The target is a tetrapod tyrosine-protein phosphatase domain-containing protein, possibly a single domain of it: MPVQSWIMIQGTLPTLHPQGPLPSTVAGFWQMVWENGCVVIVMLTSLAENGVKQCYHYWPDEGSNLYHIYEVNLVSEHIWCEDFLVRSFYLKNLQTNETRTVTQFNFLNWNDQGVPASTRSLLDFRRKVNKCYKGRSCPVIVHCRQV

The starting binder is a 126-residue nanobody (VHH): QVQLQESGGGLVMTGGSLRLSCAVSGRTSGLLVMAWFRQAPGKEREFVSGMKLINGKTYSADSVKDRFTISRDKTKNTVYLQMNSLKPEDTAVYYCAAAPVFIYEELRNPDGYDYWGQGTQVTVSS

Computed backbone of the complex, before any changes:
């Protein structure tokens, strides 16, 4: 349902819709981000709801983690009215020694049926995603909870 | 508009314990980090302990990490600092601080916090 709500408001941006990363697939997730030149990730779930895990925590809270050849570092995390988070990562390819910035937009405020609790908040979220993406041609990564 | 109110300070003997409270009021939904700082006379304000509110992960200065514990009562919008095994060098005014932004490398920097309480005095006597 969250992915459907996102599709209804987002329009025509080039996107990839992977499954939410799992411990066994997280290296492949970051490889896909790197190989497609992605700079924006849209995450349409929390990590947990009411103590129940919804998504694998595929980035570190501090310092860096290594996922195969990809080193990921959380640079910053900013909350917007408990509705969504914006995270900035450094993503480094240890083979090439190149570093990129990747921005994750994480919308949290869904009701029990996967509809945003506030349509205004989801539209504000979309504006921030679009502003960050503006002028790019690479795909946006969009994912929800792990299946 | 967030307001922070500390309480629980006082005079205690070396080796004793105190629990500080920071009551949070106003618009608390936009906060991501809360922390305790302290300032002894003639010294700069220094980081004591902090918490990322979305997951409860805690951080403490090396000088206090085995003695002080930060915790939260979400139902009361209150953050606590449990201080055990107090030493004279813990004597300071303790401040509660809060911010909507988490940057690990800036966690210990007072300039990274938007909201501050007025402070509560802790005095540890020998």
């Amino acid at each position: 349902m969250p992915v459907q709500s996102w599709i209804m408001i987002q329009g025509t941006l080039p996107t990839l819709h992977p499954q939410g990363p799992l411990p066994s697939t997280v290296a492949g997730f970051w490889q896909m981000v790197w190989e497609n030149g992605c700079v924006v990730i849209v995450m349409l779930t929390s990590l947990a709801e009411n103590g129940v895990k919804q998504c694998y925590h595929y980035w570190p809270d501090e310092g860096s983690n290594l996922y195969h050849i990809y080193e990921v570092n959380l640079v910053s995390e900013h909350i917007w009215c408990e509705d969504f988070l914006v995270r900035s990562f450094y993503l480094k390819n240890l083979q090439t020694n190149e570093t990129r910035t990747v921005t994750q937009f994480n919308f949290l405020n869904w009701n029990d049926q996967g509809v945003p609790a506030s349509t205004r908040s989801l539209l504000d979220f979309r504006r921030k995603v679009n502003k960050c993406y503006k002028g790019r041609s690479c795909p946006v990564i969009v994912h929800c909870r792990q299946v | 508009q967030v307001q922070l109110q500390e309480s629980g300070g006082g005079l205690v003997m070396t080796g004793g314990s105190l629990r500080l409270s920071c009551a949070v009021s106003g618009r608390t939904s936009g906060l991501l980090v809360m922390a305790w700082f302290r300032q002894a006379p003639g010294k700069e304000r220094e980081f004591v302990s902090g918490m990322k509110l979305i997951n409860g992960k805690t951080y403490s200065a090396d000088s206090v990490k085995d003695r002080f514990t930060i915790s939260r009562d979400k139902t009361k919008n209150t953050v606590y600092l449990q201080m055990n095994s107090l030493k004279p060098e813990d004597t300071a005014v303790y401040y509660c601080a809060a911010a909507p932004v988490f940057i690990y490398e800036e966690l210990r920097n007072p300039d990274g916090y938007d909201y501050w309480g007025q402070g509560t005095q802790v005095t540890v006597s020998s």

The site comprises target strand residues Leu74 to Cys81, Leu85 and Arg87, and loop residues Asp61, Glu62, Gly63 and Glu82. All three binding loops of the nanobody (CDR1, CDR2 and CDR3) touch it. Numbering is sequential along each chain, not by an antibody scheme. Every structure, and every gain, loss or tie described here, is computed rather than measured. Each design modifies the best so far, called the working design.

## Design 1: positions 30 and 104

Two substitutions enter together: glycine 30 to asparagine in CDR1 and tyrosine 104 to aspartate in CDR3. Gly30 grazes target Ile79 and Cys81, and Tyr104 packs against target Glu62. The pair is likely a large setback. No reliable pose emerges. Aspartate could be repelled by Glu62, or asparagine could strain the loop, but the effects cannot be separated.

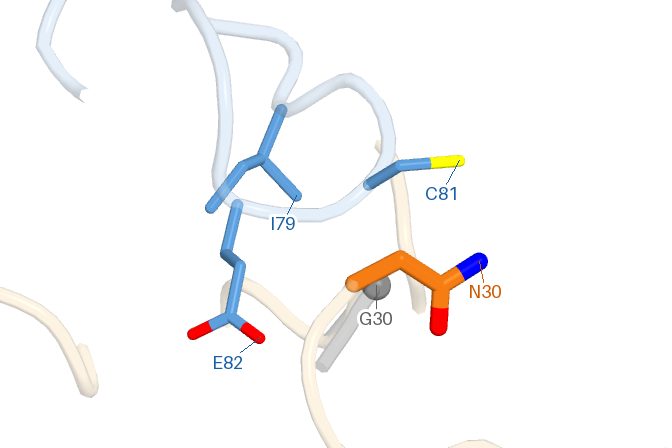
Glycine 30 to asparagine, overlaid on the earlier pose by target Ile79, Cys81 and Glu82, with the old side chain gray, the new one orange and target residues blue. The close-ups each come from a single predicted structure, whose polar contacts are dashed; only those that persist from model to model count as bonds in the text.

## Design 2: positions 32 and 100

This design changes leucine 32 to alanine in CDR1 and proline 100 to threonine in CDR3. Leu32 rests on target Glu77 and Ile79, and Pro100 forms a backbone hydrogen bond with Ile79. The complex is predicted to be about as stable as before. Ala32 retains only Ile79, while Thr100 keeps the backbone bond. Either both substitutions are neutral or their effects cancel. Neither is kept.

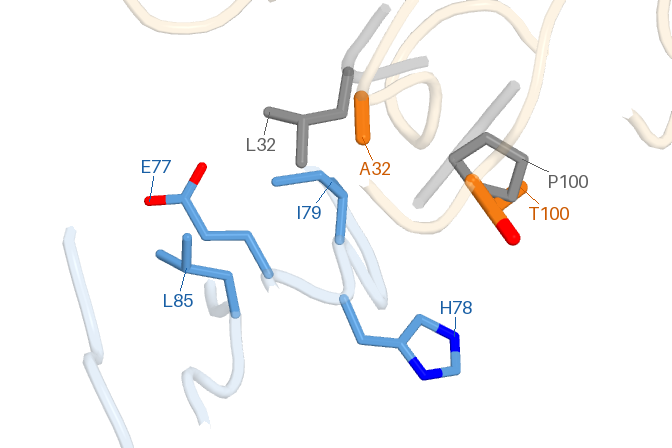
Leucine 32 to alanine and proline 100 to threonine, with target Glu77, His78, Ile79 and Leu85.

## Design 3: position 54

The substitution is isoleucine 54 to lysine, at a CDR2 residue lightly touching target Glu77, Ile79, Leu85 and Arg87. Introducing it is expected to lower binding sharply. The complex cannot be modelled with confidence. Although Glu77 offers an opposite charge, lysine may be poorly accommodated beside two hydrophobic side chains and the positive Arg87.

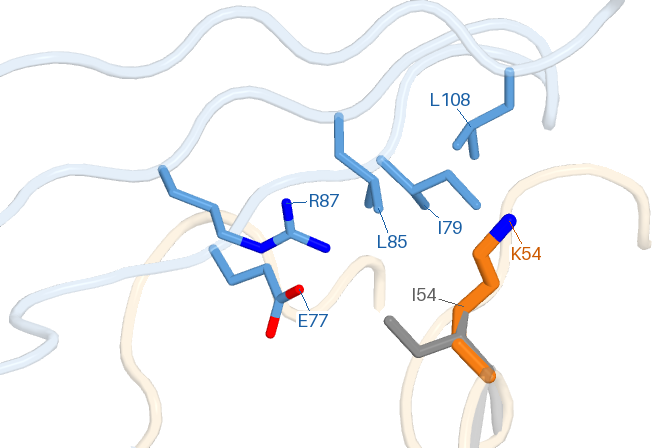
Isoleucine 54 to lysine, overlaid on the earlier pose by target Glu77, Ile79, Leu85 and Arg87.

## Design 4: position 29

In CDR1, serine 29 to glycine alters a residue that packs against target Glu82 and hydrogen-bonds to its backbone. With this substitution, the binder is predicted to outbind the working design. Gly29 keeps the backbone bond without the packing, and binder Tyr59 gains a hydrogen bond to target Glu62. Glycine's flexibility may let the binder settle more comfortably. This becomes the working design.

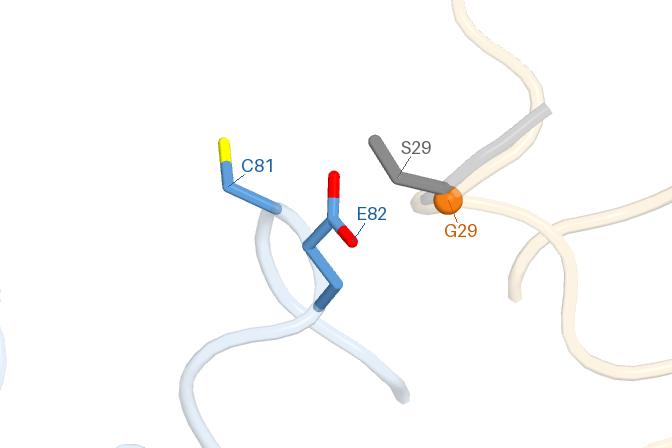
Serine 29 to glycine, with target Cys81 and Glu82.

## Design 5: position 52

Lysine 52 to arginine replaces a CDR2 residue that forms a salt bridge with target Glu77. The variant is expected to associate about as readily as the working design. Arg52 keeps that bridge and reaches target Asp61 through packing, a salt bridge and a hydrogen bond to its backbone. Arginine's broad charged group suits this acidic patch, but the added contacts bring no clear benefit, and lysine stays.

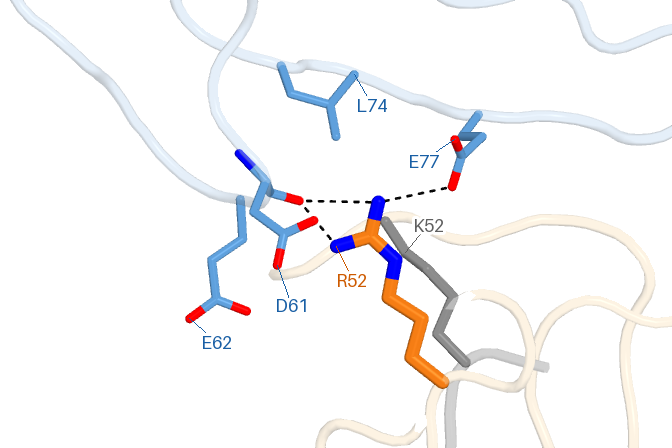
Lysine 52 to arginine, with target Asp61, Glu62, Leu74 and Glu77.

## Design 6: positions 103 and 104

CDR3 receives isoleucine 103 to phenylalanine and tyrosine 104 to arginine. The original residues lie against target Ser76 and Glu62, respectively. Together the substitutions are likely a major step backward. Phe103 still meets Ser76, but Arg104 hydrogen-bonds to target Asn73 instead of pairing with Glu62. Lost packing at 104 or added bulk at 103 could be responsible.

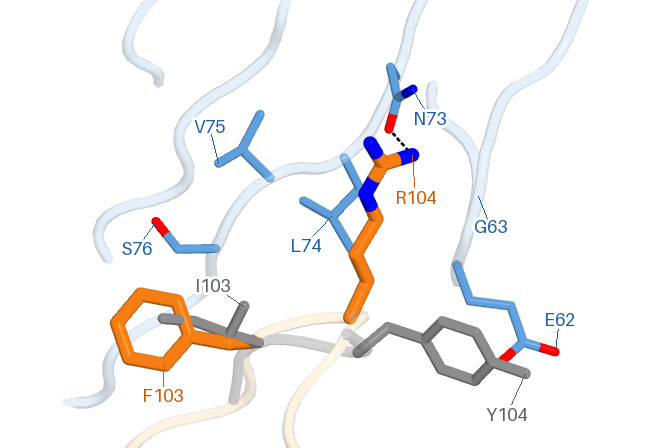
Isoleucine 103 to phenylalanine and tyrosine 104 to arginine, with target Glu62, Asn73 and Ser76.

## Design 7: position 31

Leucine 31 to arginine changes a CDR1 residue that only brushes target Ile79. The predicted outcome is a strongly destabilized complex. Arg31 packs against target Ile79, Glu82 and Leu108, and forms a salt bridge and a hydrogen bond with Glu82. However, binder Leu32, Tyr59 and Pro100 lose their contacts with target Glu77, Glu62 and His78, respectively. Accommodating the arginine may pull the rest of the interface out of place.

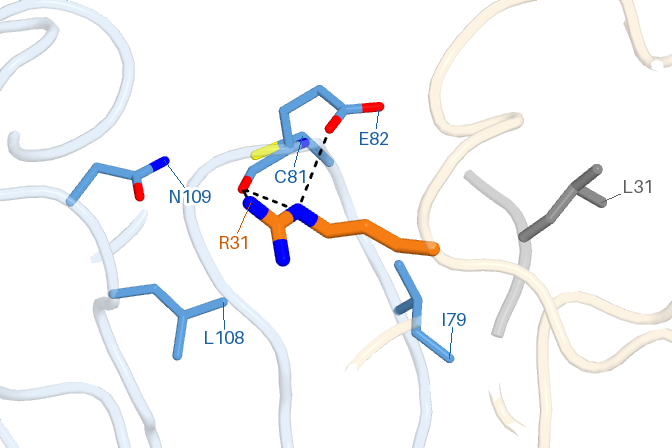
Leucine 31 to arginine, with the earlier binder overlaid on the new pose by target Ile79, Glu82 and Leu108.

## Design 8: positions 52 and 104

Lysine 52 to arginine returns, alongside tyrosine 104 to leucine. Lys52 pairs with target Glu77, and Tyr104 leans on target Glu62. Introducing both is expected to raise binding. Arg52 again adds contacts with target Asp61, Leu104 stays against Glu62, and binder Phe102 gains packing with target Glu62 and Leu74. Since arginine alone was neutral, leucine appears to make the difference, at least alongside Arg52. A smaller nonpolar side chain may fit better along the glutamate's carbon chain. Both substitutions join the working design.

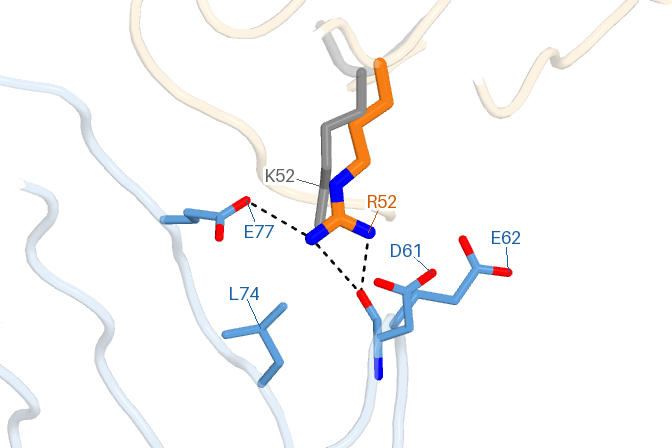
Lysine 52 to arginine, with target Asp61, Glu62, Leu74 and Glu77.

## Design 9: position 112

Glycine 112 to leucine adds a side chain at a CDR3 position with no persistent target contact. The resulting binder is predicted to track the working design closely. Leu112 also stays clear of the target, which probably explains the tolerance. Glycine is retained.

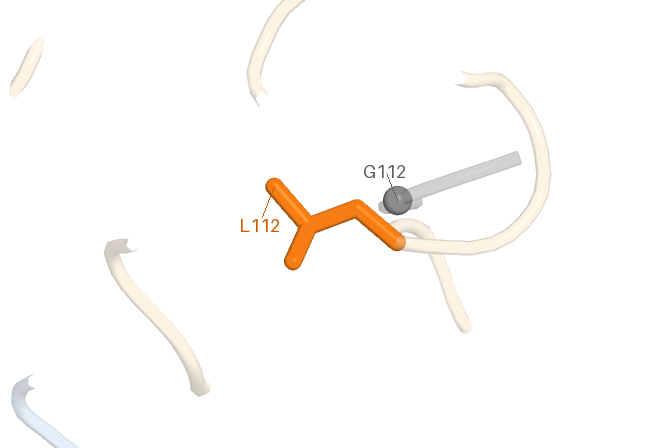
Glycine 112 to leucine, with no target residue close enough to draw.

## Design 10: position 100

Proline 100 to threonine now appears alone. In the working design, Pro100 packs against target His78 and bonds to the backbone of target Ile79. The variant is expected to associate less readily. Thr100 preserves the backbone bond but loses His78. Proline's ring probably supplies a packing surface and holds CDR3 in shape along the target strand.

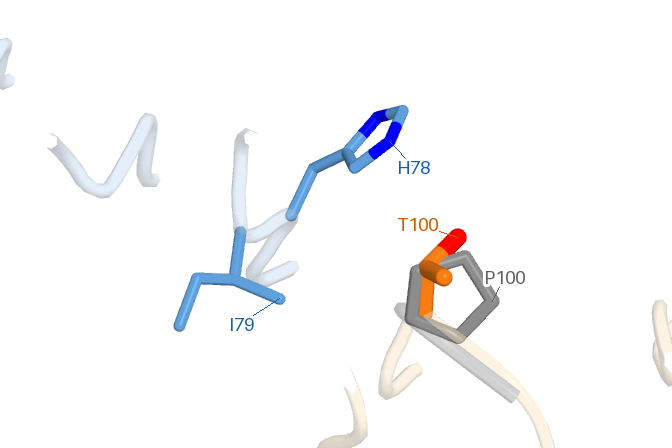
Proline 100 to threonine, with target His78 and Ile79.

## Design 11: position 32

Leucine 32 to histidine replaces a side chain that now contacts target Glu77, His78, Ile79 and Leu85. This is likely a setback. His32 hydrogen-bonds to Glu77 and packs against it and Ile79, but no longer meets His78 or Leu85. A rigid, polar ring may fit this partly hydrophobic spot poorly, despite the new bond.

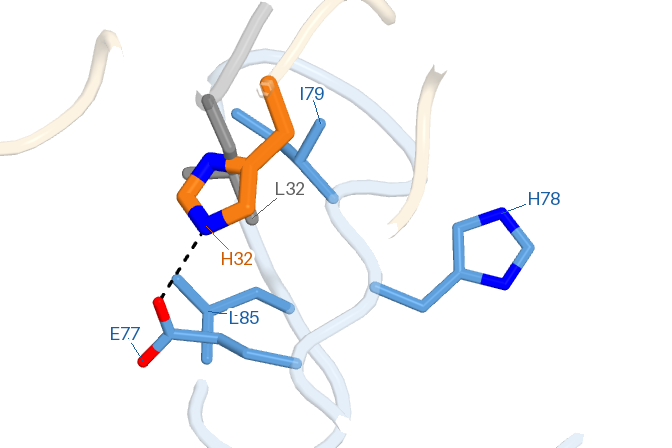
Leucine 32 to histidine, with target Glu77, His78, Ile79 and Leu85.

## Design 12: position 55

In CDR2, asparagine 55 to leucine removes a side chain at a position hydrogen-bonded to target Asp61. The stability of the complex is predicted to change little. Leu55 packs against Asp61 instead, while binder Arg52 loses its salt bridge and packing there. The new packing may offset those losses. Asparagine stays.

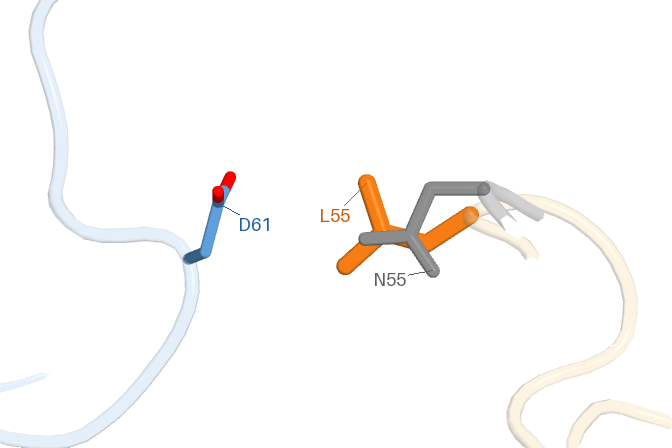
Asparagine 55 to leucine, with target Asp61.

## Design 13: position 32

Leucine 32 to phenylalanine alters the same side chain, set against target Glu77, His78, Ile79 and Leu85. Introducing it is expected to weaken binding greatly. No dependable pose is found. Together with histidine, this suggests there is too little room for a ring, whether polar or hydrophobic.

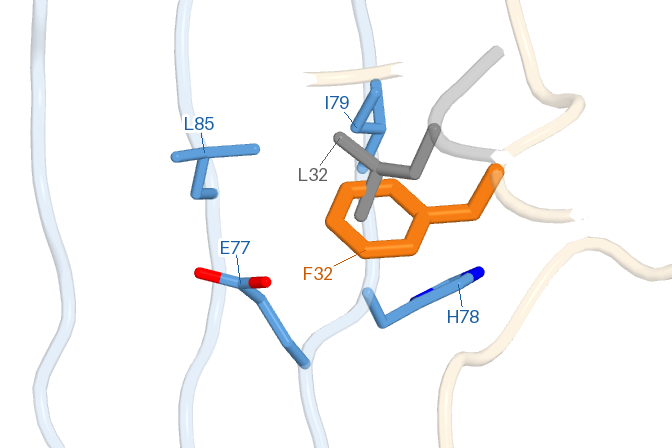
Leucine 32 to phenylalanine, overlaid with target Glu77, His78, Ile79 and Leu85.

## Design 14: position 32

Leucine 32 to alanine is now made alone, again at the contact with target Glu77, His78, Ile79 and Leu85. With alanine, the binder is predicted to outperform the working design. Ala32 touches only Ile79, but binder Ile54 and Phe102 now pack against Glu77. A small side chain apparently lets its neighbors close in, consistent with both rings faring poorly. In design 2, threonine 100 may have masked this benefit, although the background differed. Ala32 is carried forward.

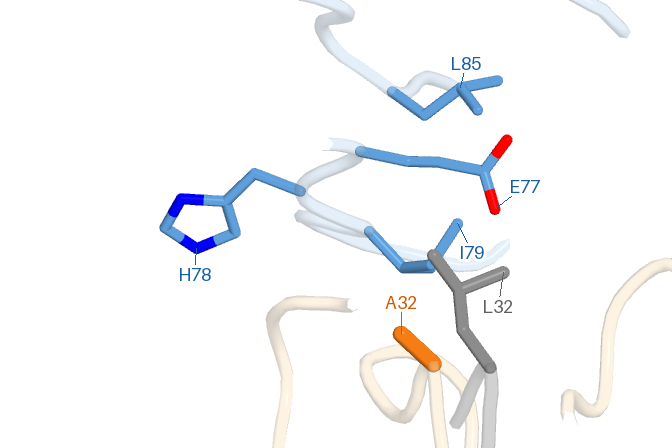
Leucine 32 to alanine, with target Glu77, His78, Ile79 and Leu85.

## Design 15: position 101

Valine 101 to alanine shortens a CDR3 side chain lying against target His78. The variant is expected to associate about as readily as the working design. Ala101 still reaches His78 and binder Pro100 regains contact with it, while binder Phe102 loses its packing on target Glu77. Valine's branches seem dispensable, but the substitution is not adopted.

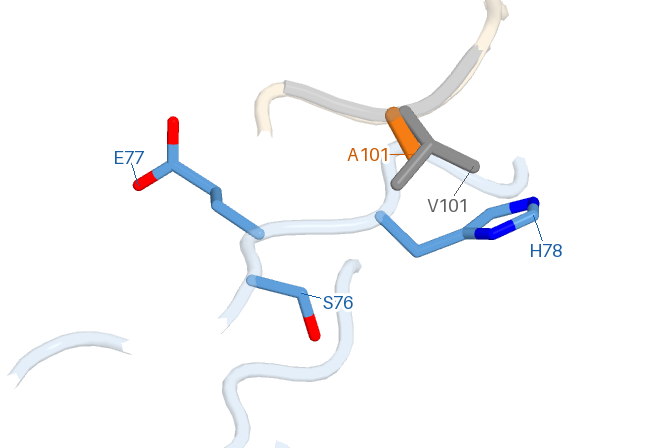
Valine 101 to alanine, with target Ser76, Glu77 and His78.

## Design 16: positions 59 and 106

This design combines tyrosine 59 to histidine in CDR2 with glutamate 106 to lysine in CDR3. Tyr59 hydrogen-bonds to target Glu62, whereas Glu106 has no lasting target contact. The pair is likely an improvement. His59 keeps the bond, Lys106 makes no stable contact either, and binder Arg52 gains packing and a salt bridge with Glu62. The smaller ring may make room for Arg52, or the charge reversal may suit the acidic site from a distance. Neither substitution is isolated, and both enter the working design.

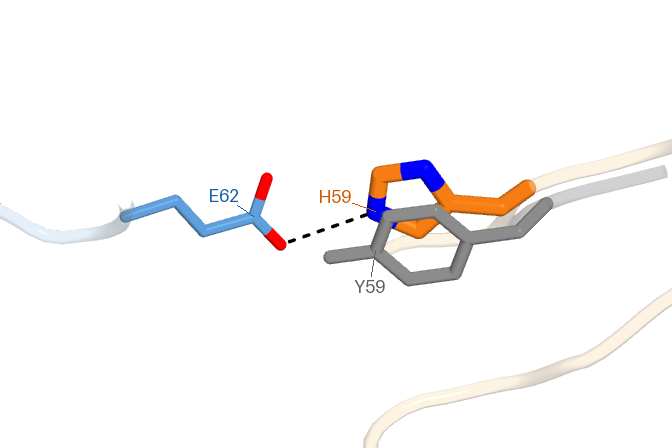
Tyrosine 59 to histidine, with target Glu62.

## Design 17: positions 29 and 57

The substitutions are glycine 29 to phenylalanine in CDR1 and lysine 57 to arginine in CDR2. Gly29 now only skims target Ile79, Cys81 and Glu82, and Lys57 forms a salt bridge with target Asp61. The complex is predicted to remain about as stable. Phe29 stays peripheral, while Arg57 bridges to Asp61 and target Glu62 and packs against the latter. The acidic loop may already be well served, or the effects may cancel. Neither is kept.

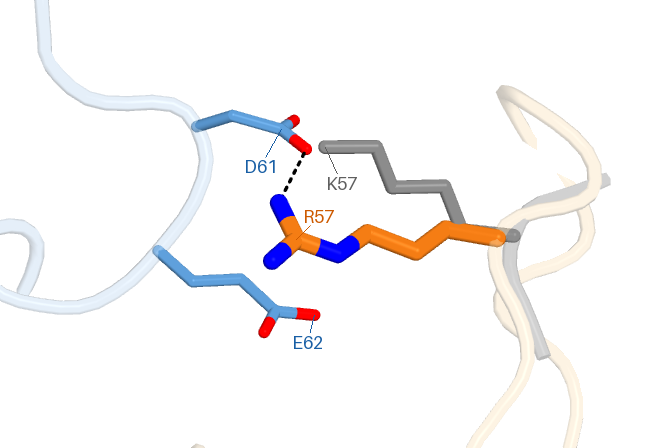
Lysine 57 to arginine, with target Asp61 and Glu62.

## Design 18: positions 52 and 100

Arginine 52 to phenylalanine accompanies proline 100 to tyrosine. Arg52 forms salt bridges with target Asp61, Glu62 and Glu77, and Pro100 bonds to the backbone of target Ile79. Introducing both is expected to lower binding severely. No credible pose results. Phenylalanine cannot pair with the acids, and tyrosine removes proline's constraint on the loop, so either could account for the loss.

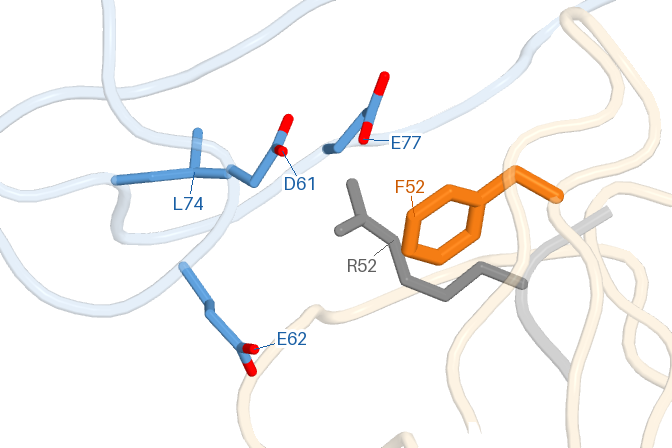
Arginine 52 to phenylalanine, with target Asp61, Glu62, Leu74 and Glu77.

## The resulting binder

Design 16 is the best overall, with a confidently modelled interface and far better predicted binding than the start. It carries serine 29 to glycine, leucine 32 to alanine, lysine 52 to arginine, tyrosine 59 to histidine, tyrosine 104 to leucine and glutamate 106 to lysine.

Its sequence is: QVQLQESGGGLVMTGGSLRLSCAVSGRTGGLAVMAWFRQAPGKEREFVSGMRLINGKTHSADSVKDRFTISRDKTKNTVYLQMNSLKPEDTAVYYCAAAPVFILEKLRNPDGYDYWGQGTQVTVSS

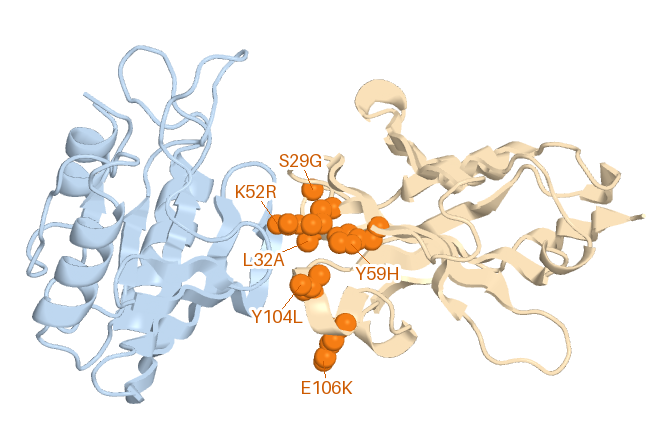
The whole final complex, with the target pale blue, the binder pale orange and side chains that differ from the start as orange spheres.

## What the predictions favor

The predictions favor positive and hydrogen-bonding CDR2 side chains facing the target's acidic patch. Binder Arg52 spans target Asp61, Glu62 and Glu77, with binder Asn55 and Lys57 engaging Asp61 and binder His59 engaging Glu62. Binder Ile54 adds packing against Glu77.

They also favor a CDR3 lying along the target strand, with backbone bonds from binder Pro100 to target Ile79 and from binder Phe102 to target Glu77. Position 100 prefers proline to threonine, 101 accepts valine or alanine against target His78, and binder Ile103 covers target Ser76. At 104, leucine suits target Glu62 when Arg52 is present. In CDR1, position 32 does best with a small side chain against target Ile79, and glycine is preferred to serine at 29.

The substitutions to avoid are rings at binder position 32, arginine at 31 and lysine at 54. Charged residues at 104, aromatic residues at 52, 100 or 103, and asparagine at 30 are also suspect, though they appear only in pairs. Across these designs, predicted binding seems to depend more on overall fit than on added salt bridges.